Student: The target is a STAS domain-containing protein from Nitrincola, possibly just one domain of it.

Target sequence: MSKAEAGIQVIPVAGDLLFSTVVEKRAALLSQIKQFQGPCQLDFSAVGRVDSSALSLWFCCERLALAKGIELTAINTPEDLLAIARLVGVEENLH

Starting antibody Fv, numbered sequentially along each chain: VH: QVQLQQSGPGLVKPSGTLSLTCAVSGASVSDIEYLSWVRQSPGRGLEWIGGILRTGLTLYSPSLKSRVTMSVDQPKNQFSLHLTSVTAADTAVYYCARNDDGIEYWGQGTLVTVSS VL: DIQLTQSPSSLSVSVGDRVTITCRASQAEFMLIAWYQQKPGKAPKLLLYATSKLASGVPSRFSGSGSGTDFTLTISSLQPEDFATYYCQHLDDGFFFGGGTKVEIK

Predicted complex (target, then binder):
Amino acid sequence: MSKAEAGIQVIPVAGDLLFSTVVEKRAALLSQIKQFQGPCQLDFSAVGRVDSSALSLWFCCERLALAKGIELTAINTPEDLLAIARLVGVEENLH
Amino acid sequence: QVQLQQSGPGLVKPSGTLSLTCAVSGASVSDIEYLSWVRQSPGRGLEWIGGILRTGLTLYSPSLKSRVTMSVDQPKNQFSLHLTSVTAADTAVYYCARNDDGIEYWGQGTLVTVSS
Amino acid sequence: DIQLTQSPSSLSVSVGDRVTITCRASQAEFMLIAWYQQKPGKAPKLLLYATSKLASGVPSRFSGSGSGTDFTLTISSLQPEDFATYYCQHLDDGFFFGGGTKVEIK
Repeated sequence: MSKAEAGIQVIPVAGDLLFSTVVEKRAALLSQIKQFQGPCQLDFSAVGRVDSSALSLWFCCERLALAKGIELTAINTPEDLLAIARLVGVEENLH
Repeated sequence: QVQLQQSGPGLVKPSGTLSLTCAVSGASVSDIEYLSWVRQSPGRGLEWIGGILRTGLTLYSPSLKSRVTMSVDQPKNQFSLHLTSVTAADTAVYYCARNDDGIEYWGQGTLVTVSS
Repeated sequence: DIQLTQSPSSLSVSVGDRVTITCRASQAEFMLIAWYQQKPGKAPKLLLYATSKLASGVPSRFSGSGSGTDFTLTISSLQPEDFATYYCQHLDDGFFFGGGTKVEIK
């Protein structure tokens, strides 16, 4: 089985991104990103509610991608998450 | 400095509800990007309580989430904090704040003492 | 929970000194810090956000840097109006504040 795959891997993010849920969801996403050697996209289209912990999920994934030398982008980012990102001055990072 | 004016009682009995209001001038509360509450005490220092984004999303400190609510009153151009089941540990100076257009403004602060 | 430890807890300094204040996070979960200035009897004032971005109206002698768990606020040449207490704030899970660093006249 080849470990190197070309193309962009789209990784769905679903459900609520809250203090009570984010640790499990972040761990699952980090595990998925570890498996890939090419560009990844987090697809937020199925995300429900968010709180301030949702940004930590993104930046943990971004740190891992940077360490692996792969590109990570966000698509379908919820308006509430963009509003939190704007508040703390990092909205541009979630595009 | 008079863009946020706080009001509310400075003395609350244990197990009661702390209620504070922040009146906004110079902008509509519905147009402000972020409205928040922060408290400060000698024992805890500065502590973020929560805030309301223009999207309507409310954010609460995890340690206070079960006891705190915040709301916006558009007709009065005010926003409010309610903290239930208070104890002496909730004695602090409470500040409201707003962040809009990259500028952050703070209210004058209200000392709330929780005592019999 | 993420804890922020500021050091030193206080500084005795003179006008014109270069001042460096450190904020250390217990975990490197989130990389963004805000810095606040507070004078006695006044509300805090935002100086920097997103680790290094200067807030509106803040003099350029203030700067911020850092990554991982270690962040700094620097005042390149202290002015008389800079004697105050400085707080860092972590901008993720619960927006936690550090314990403060008091900058006072020598």

Tutor: Every structure and binding outcome here comes from computation, with none measured in an experiment.

Student: What does VH Leu57→Ile/Asn99→Ser do?

Tutor: Predicted binding is reduced. In the starting design, our reference, VH Leu57 rests against target Asp80 and Ile84, and VH Asn99 against target Leu87. The variant cannot be placed reliably on the target, so its contacts offer no explanation.

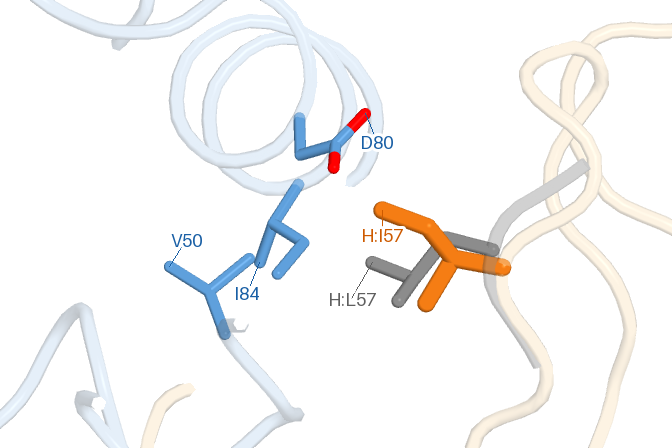
VH Leu57→Ile is shown near target Val50, Asp80 and Ile84, with the old side chain gray, the new one orange and target residues blue. Here and below, any dashes link polar atoms that lie close in one sampled model; the text follows the consensus of the predictions, so the two can differ.

Student: How about VH Gly102→Gln with VL Asp93→Ser?

Tutor: This is expected to be a stronger binder, and it becomes the reference. In CDR-H3, Gly102 had no stable contact, whereas glutamine hydrogen-bonds to the backbone of target Arg86 and Leu87. VL position 93 only grazes the target with either residue. Elsewhere, VH Leu53 gains contact with target Leu87, VL Lys53 forms a salt bridge with target Glu92, and VH Arg54 no longer sits near the like-charged target Arg86. Glutamine's reach is a plausible cause, though the replacements are not separated.

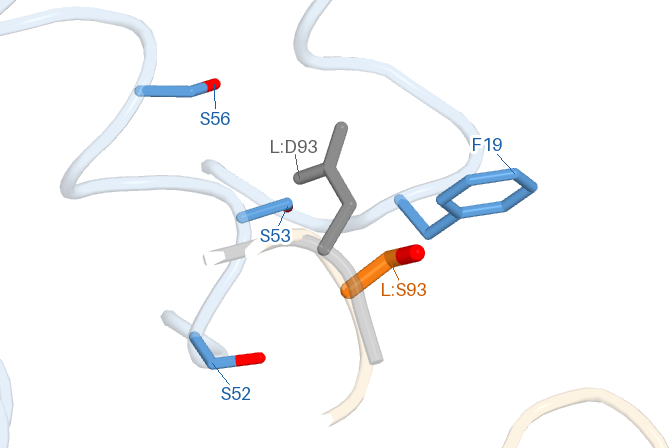
VL Asp93→Ser is shown with target Phe19, Ser52, Ser53 and Ser56.

Student: With those carried forward, what comes of VL Tyr49→Gln/Ala50→Tyr?

Tutor: A weaker binder is expected. VL Tyr49 lay against target Gly89, where the lack of a side chain lets a ring approach closely; glutamine merely brushes target Leu87. The new VL Tyr50 meets target Val90, but hydrogen bonds from VH Gln102 to the target's Leu87 backbone and from VL Lys53 to its Gly89 backbone disappear. Moving the ring may disturb this close fit.

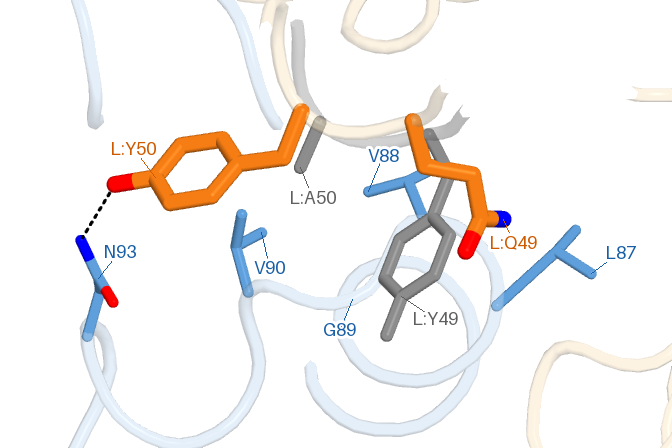
VL Tyr49→Gln/Ala50→Tyr is shown with target Leu87, Val88, Gly89, Val90 and Asn93.

Student: And VH Asn99→Gly with VL Leu32→Phe?

Tutor: That pair reduces predicted binding. Glycine gives up the asparagine's contact with target Leu87, while phenylalanine in CDR-L1 meets the same target Phe59 and Val90 that leucine did. VH Glu33 also stops resting against target Arg86. Poorer coverage of Leu87 could explain the decline.

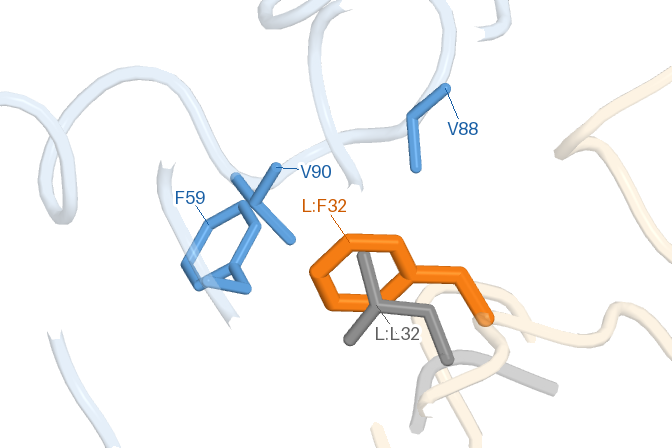
VL Leu32→Phe is shown with target Phe59, Val88 and Val90.

Student: What happens with VH Leu53→Phe/Leu59→His?

Tutor: Predicted binding is essentially unchanged, so the reference stays. VH Phe53 retains leucine's contacts with target Ala83 and Leu87 and adds Ile84. VH His59 remains against target Asp51 and also reaches Ile84. However, the backbone of VL Ala28 loses its hydrogen bond to target Arg63. Gains and losses may cancel.

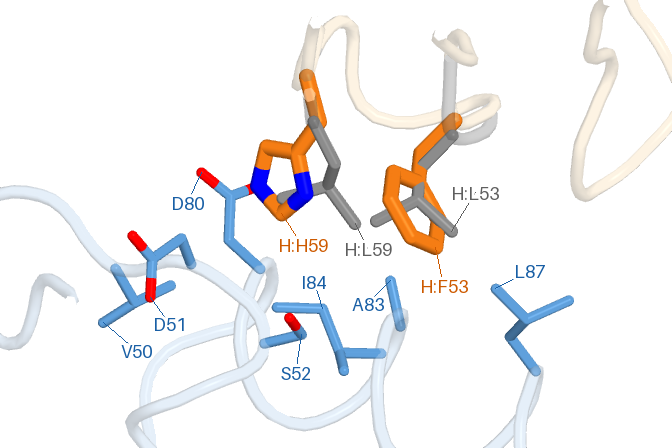
VH Leu53→Phe/Leu59→His is shown with target Asp51, Ala83, Ile84, Leu87 and nearby residues.

Student: What about VH Leu57→Ile with VL Phe95→Met?

Tutor: The variant is expected to bind more weakly. Isoleucine, branched closer to the backbone, keeps target Asp80 but loses Ile84. In CDR-L3, Phe95 covered target Ser52, Leu87 and Val88, whereas methionine only skims Ser52 and Leu87. VH Glu33 also loses its salt bridge to target Arg86, and VH Arg54 is near that positive charge again. Both replacements thin the hydrophobic contact, so either could be responsible.

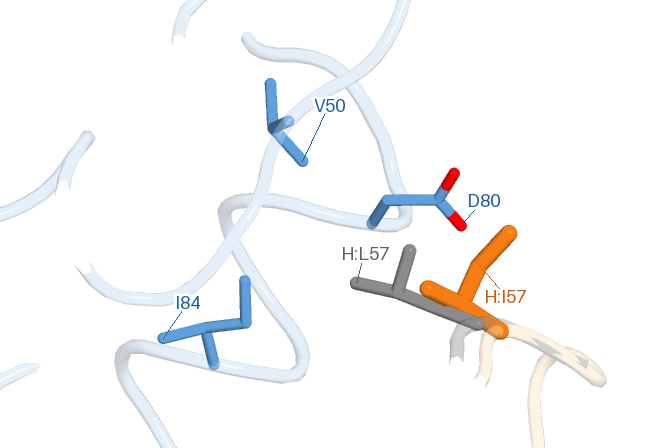
VH Leu57→Ile is shown with target Val50, Asp80 and Ile84.

Student: How does VH Leu53→Lys/Thr55→Leu fare?

Tutor: Predicted binding is greatly reduced. VH Leu53 sat on target Ala83 and Leu87, while VH Thr55 touched target Glu79 and hydrogen-bonded to Asp80. No dependable pose emerges for the variant. Chemistry suggests a double mismatch: a charge against a nonpolar patch, and a nonpolar side chain facing acids.

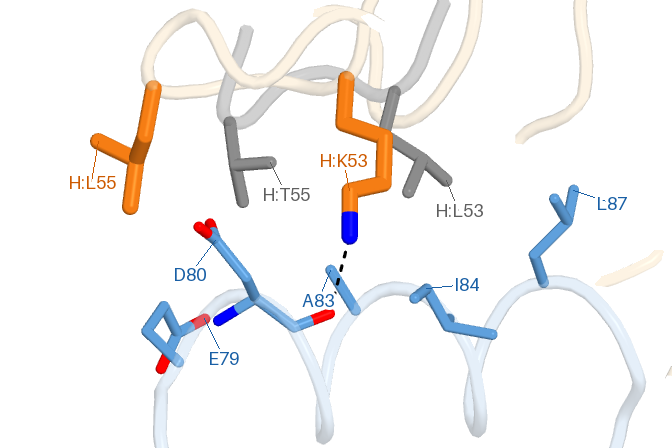
VH Leu53→Lys/Thr55→Leu is shown with target Glu79, Asp80, Ala83, Ile84 and Leu87.

Student: What is the result of VH Tyr34→Phe/Gln102→Phe?

Tutor: It is expected to be a weaker binder. VH Phe34 touches target Leu87, as tyrosine did. VH Phe102 lies against target Leu87, Val88 and Gly89, but cannot reproduce glutamine's hydrogen bonds to the backbone. VH Leu53 and Asn99 also lose Leu87, although the VL Asp92 backbone gains a hydrogen bond to target Ser52. Nonpolar contact seems a poor substitute for glutamine's amide, but the missing tyrosine hydroxyl may matter too.

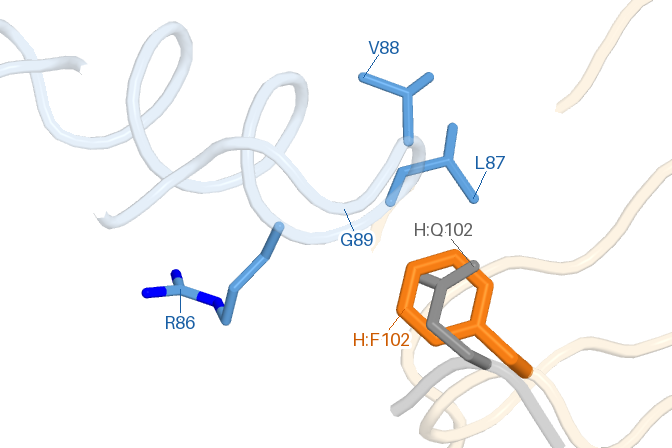
VH Gln102→Phe is shown with target Arg86, Leu87, Val88 and Gly89.

Student: And VH Leu59→Tyr/Asn99→Trp?

Tutor: Predicted binding falls. The larger side chains keep the old partners, target Asp51 for VH Tyr59 and target Leu87 for VH Trp99. Meanwhile, VH Leu53 comes away from target Ala83 and Leu87, and VH Arg54 again approaches target Arg86. The added bulk may displace useful neighbors.

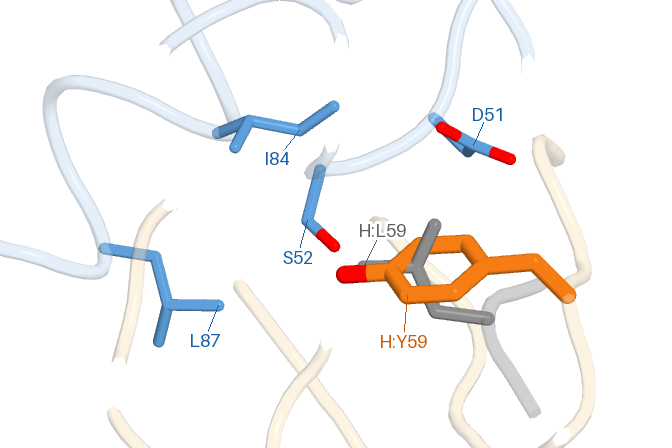
VH Leu59→Tyr is shown with target Asp51, Ser52, Ile84 and Leu87.

Student: What does VH Leu53→Phe/Thr55→Arg give?

Tutor: Predicted binding is improved, making this the new reference. In CDR-H2, Phe53 spans target Ala83, Ile84 and Leu87 along a helix. VH Arg55 still touches target Glu79 and turns threonine's hydrogen bond with Asp80 into a salt bridge, a natural match for this acidic spot. Phe53 brought no net gain alongside His59, which points toward arginine, but neither replacement is tested alone.

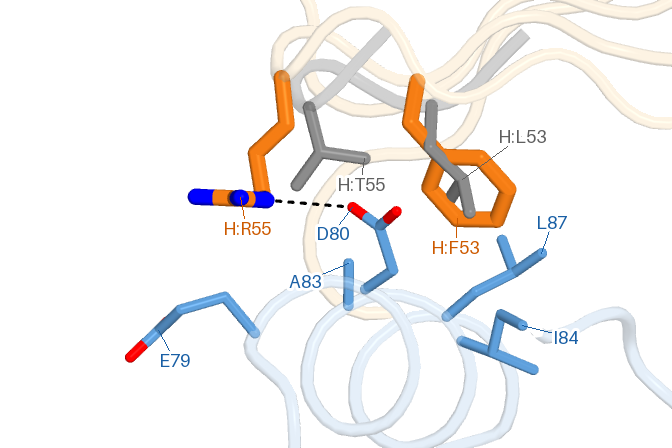
VH Leu53→Phe/Thr55→Arg is shown with target Glu79, Asp80, Ala83, Ile84 and Leu87.

Student: Keeping those, what about VH Leu59→Tyr with VL Glu29→Ser?

Tutor: This round reduces predicted binding. VH Tyr59 preserves contact with target Asp51 and Ile84 and adds a hydrogen bond to the Val50 backbone. But serine, short and uncharged, loses the salt bridge from VL Glu29 to target Arg26. VH Pro62, VL Leu32 and VL Phe95 also lose target Phe19, Phe59 and Ser52, respectively. These losses apparently outweigh the new bond.

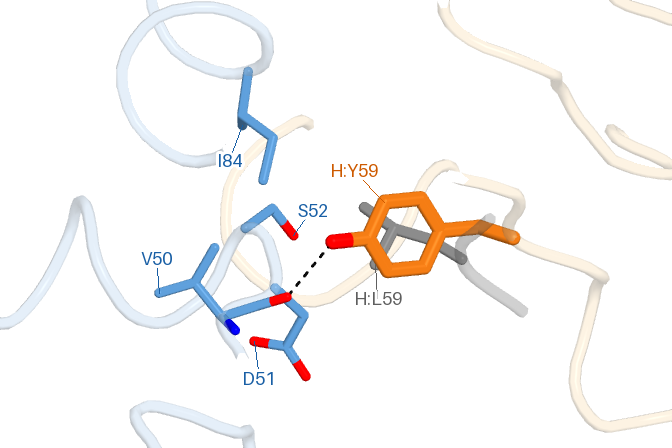
VH Leu59→Tyr is shown with target Val50, Asp51, Ser52 and Ile84.

Student: How does VH Tyr34→Glu/Tyr60→Gly turn out?

Tutor: A much weaker binder is expected. VH Tyr34 in CDR-H1 rested on target Leu87, while VH Tyr60 only grazed target Phe19. The variant's placement is too uncertain to interpret. A carboxylate would suit Leu87 poorly, and glycine might loosen the antibody's own structure, but both are inferences.

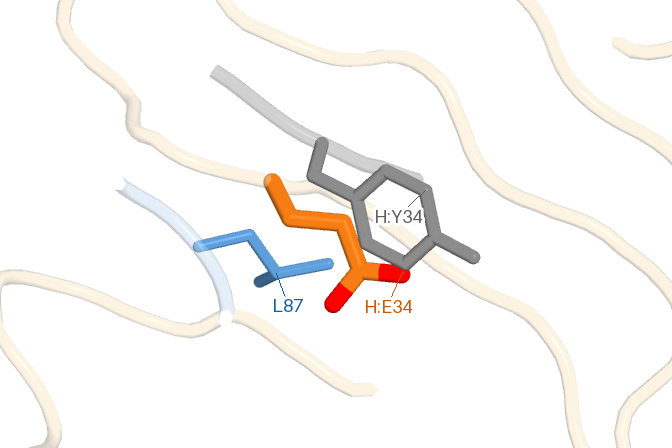
VH Tyr34→Glu is shown with target Leu87.

Student: What follows from VH Phe53→Met/Gln102→Thr?

Tutor: Predicted binding drops sharply. Methionine holds target Ala83 and Leu87 but loses Ile84. Threonine makes no lasting contact, probably being too short to reach the backbone of target Arg86 and Leu87 as glutamine did. The backbone hydrogen bond from VL Gly94 to target Ser52 goes as well.

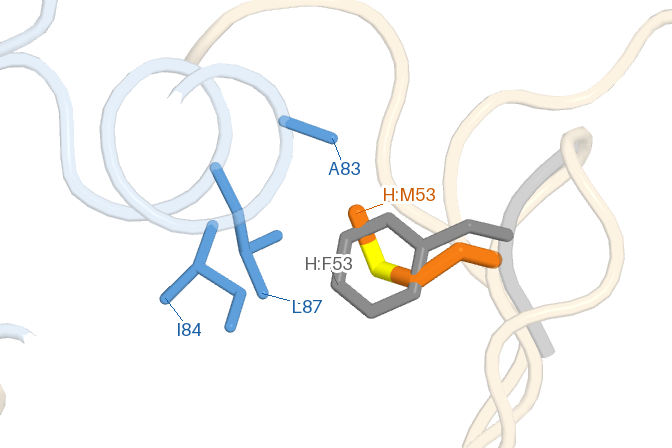
VH Phe53→Met is shown with target Ala83, Ile84 and Leu87.

Student: And VH Tyr60→Phe with VL Asp92→Asn?

Tutor: Predicted binding stays about the same, and the reference is retained. VH Phe60 loses tyrosine's faint contact with target Phe19. At VL position 92, both residues only brush the region around target Ser53 and Ser56. These peripheral positions seem to tolerate conservative replacements.

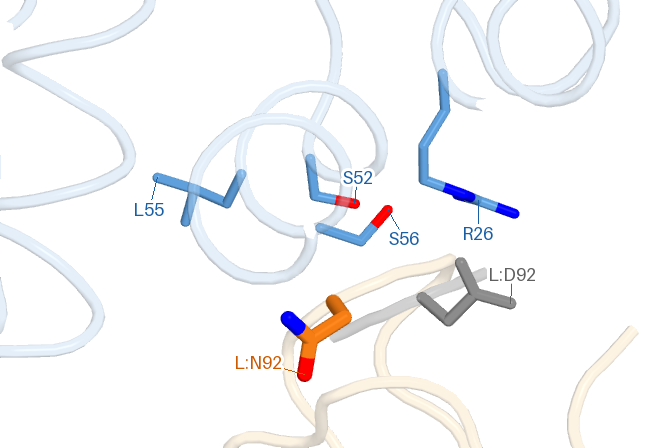
VL Asp92→Asn is shown with target Arg26, Ser52, Leu55 and Ser56.

Student: What about VH Glu33→Gln/Phe53→Val?

Tutor: The result is expected to be a weaker binder. Glutamine trades the salt bridge with target Arg86 for a hydrogen bond, and the small valine reaches only target Ala83. VH Arg55 loses target Glu79 and Asp80, though VH Arg54 takes over the Asp80 salt bridge. New VL contacts with target Ser56 and Cys60 apparently do not compensate.

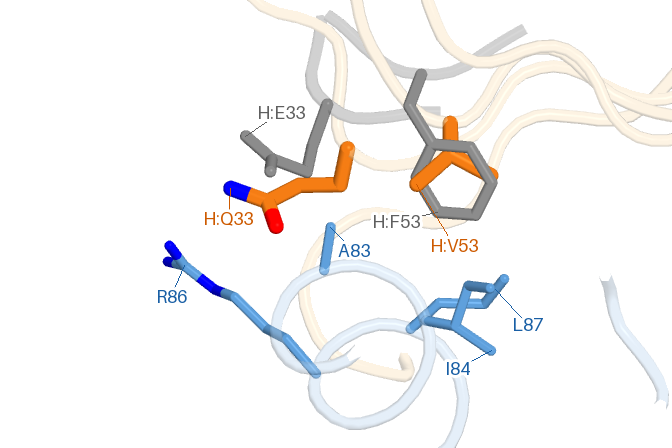
VH Glu33→Gln/Phe53→Val is shown with target Ala83, Ile84, Arg86 and Leu87.

Student: Which design is best overall?

Tutor: The one carrying VH Leu53→Phe/Thr55→Arg/Gly102→Gln and VL Asp93→Ser. It is expected to be a much stronger binder than the start, with moderate confidence in the modelled interface.

Its sequence: VH: QVQLQQSGPGLVKPSGTLSLTCAVSGASVSDIEYLSWVRQSPGRGLEWIGGIFRRGLTLYSPSLKSRVTMSVDQPKNQFSLHLTSVTAADTAVYYCARNDDQIEYWGQGTLVTVSS VL: DIQLTQSPSSLSVSVGDRVTITCRASQAEFMLIAWYQQKPGKAPKLLLYATSKLASGVPSRFSGSGSGTDFTLTISSLQPEDFATYYCQHLDSGFFFGGGTKVEIK

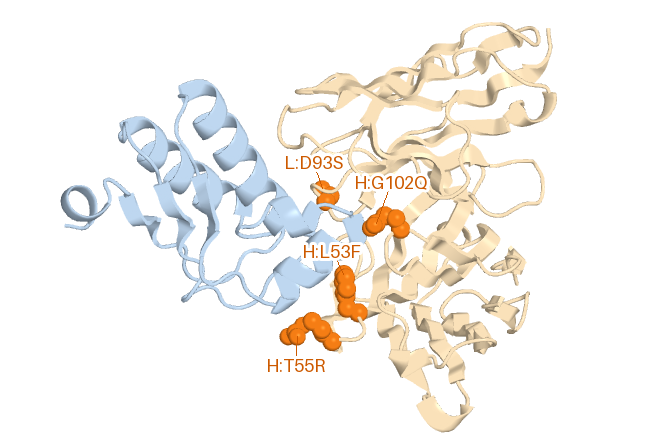
The whole final complex is shown with the target pale blue, the binder pale orange and side chains that differ from the start as orange spheres.

Student: So what does this target want from a binder?

Tutor: The predictions favor close hydrophobic coverage of target Ala83, Ile84, Leu87 and Val88, using aromatic rings at VH 34, VH 53 and VL 95, and leucines at VH 57, VH 59 and VL 91. VH Asn99 adjoins target Leu87, while VL Tyr49 and Leu32 cover target Gly89 and Val90.

Around that patch, they favor a long polar side chain, VH Gln102, reaching the target's backbone at Arg86 and Leu87. They also favor complementary charges: VH Arg55 with target Asp80, VH Glu33 with target Arg86, VL Glu29 with target Arg26, and VL Lys53 with target Glu92.

The predictions argue against charges on the hydrophobic patch, smaller side chains at VH 53 or 102, extra bulk at VH 99, and giving up salt bridges. Since every round pairs replacements, these individual preferences remain inferences.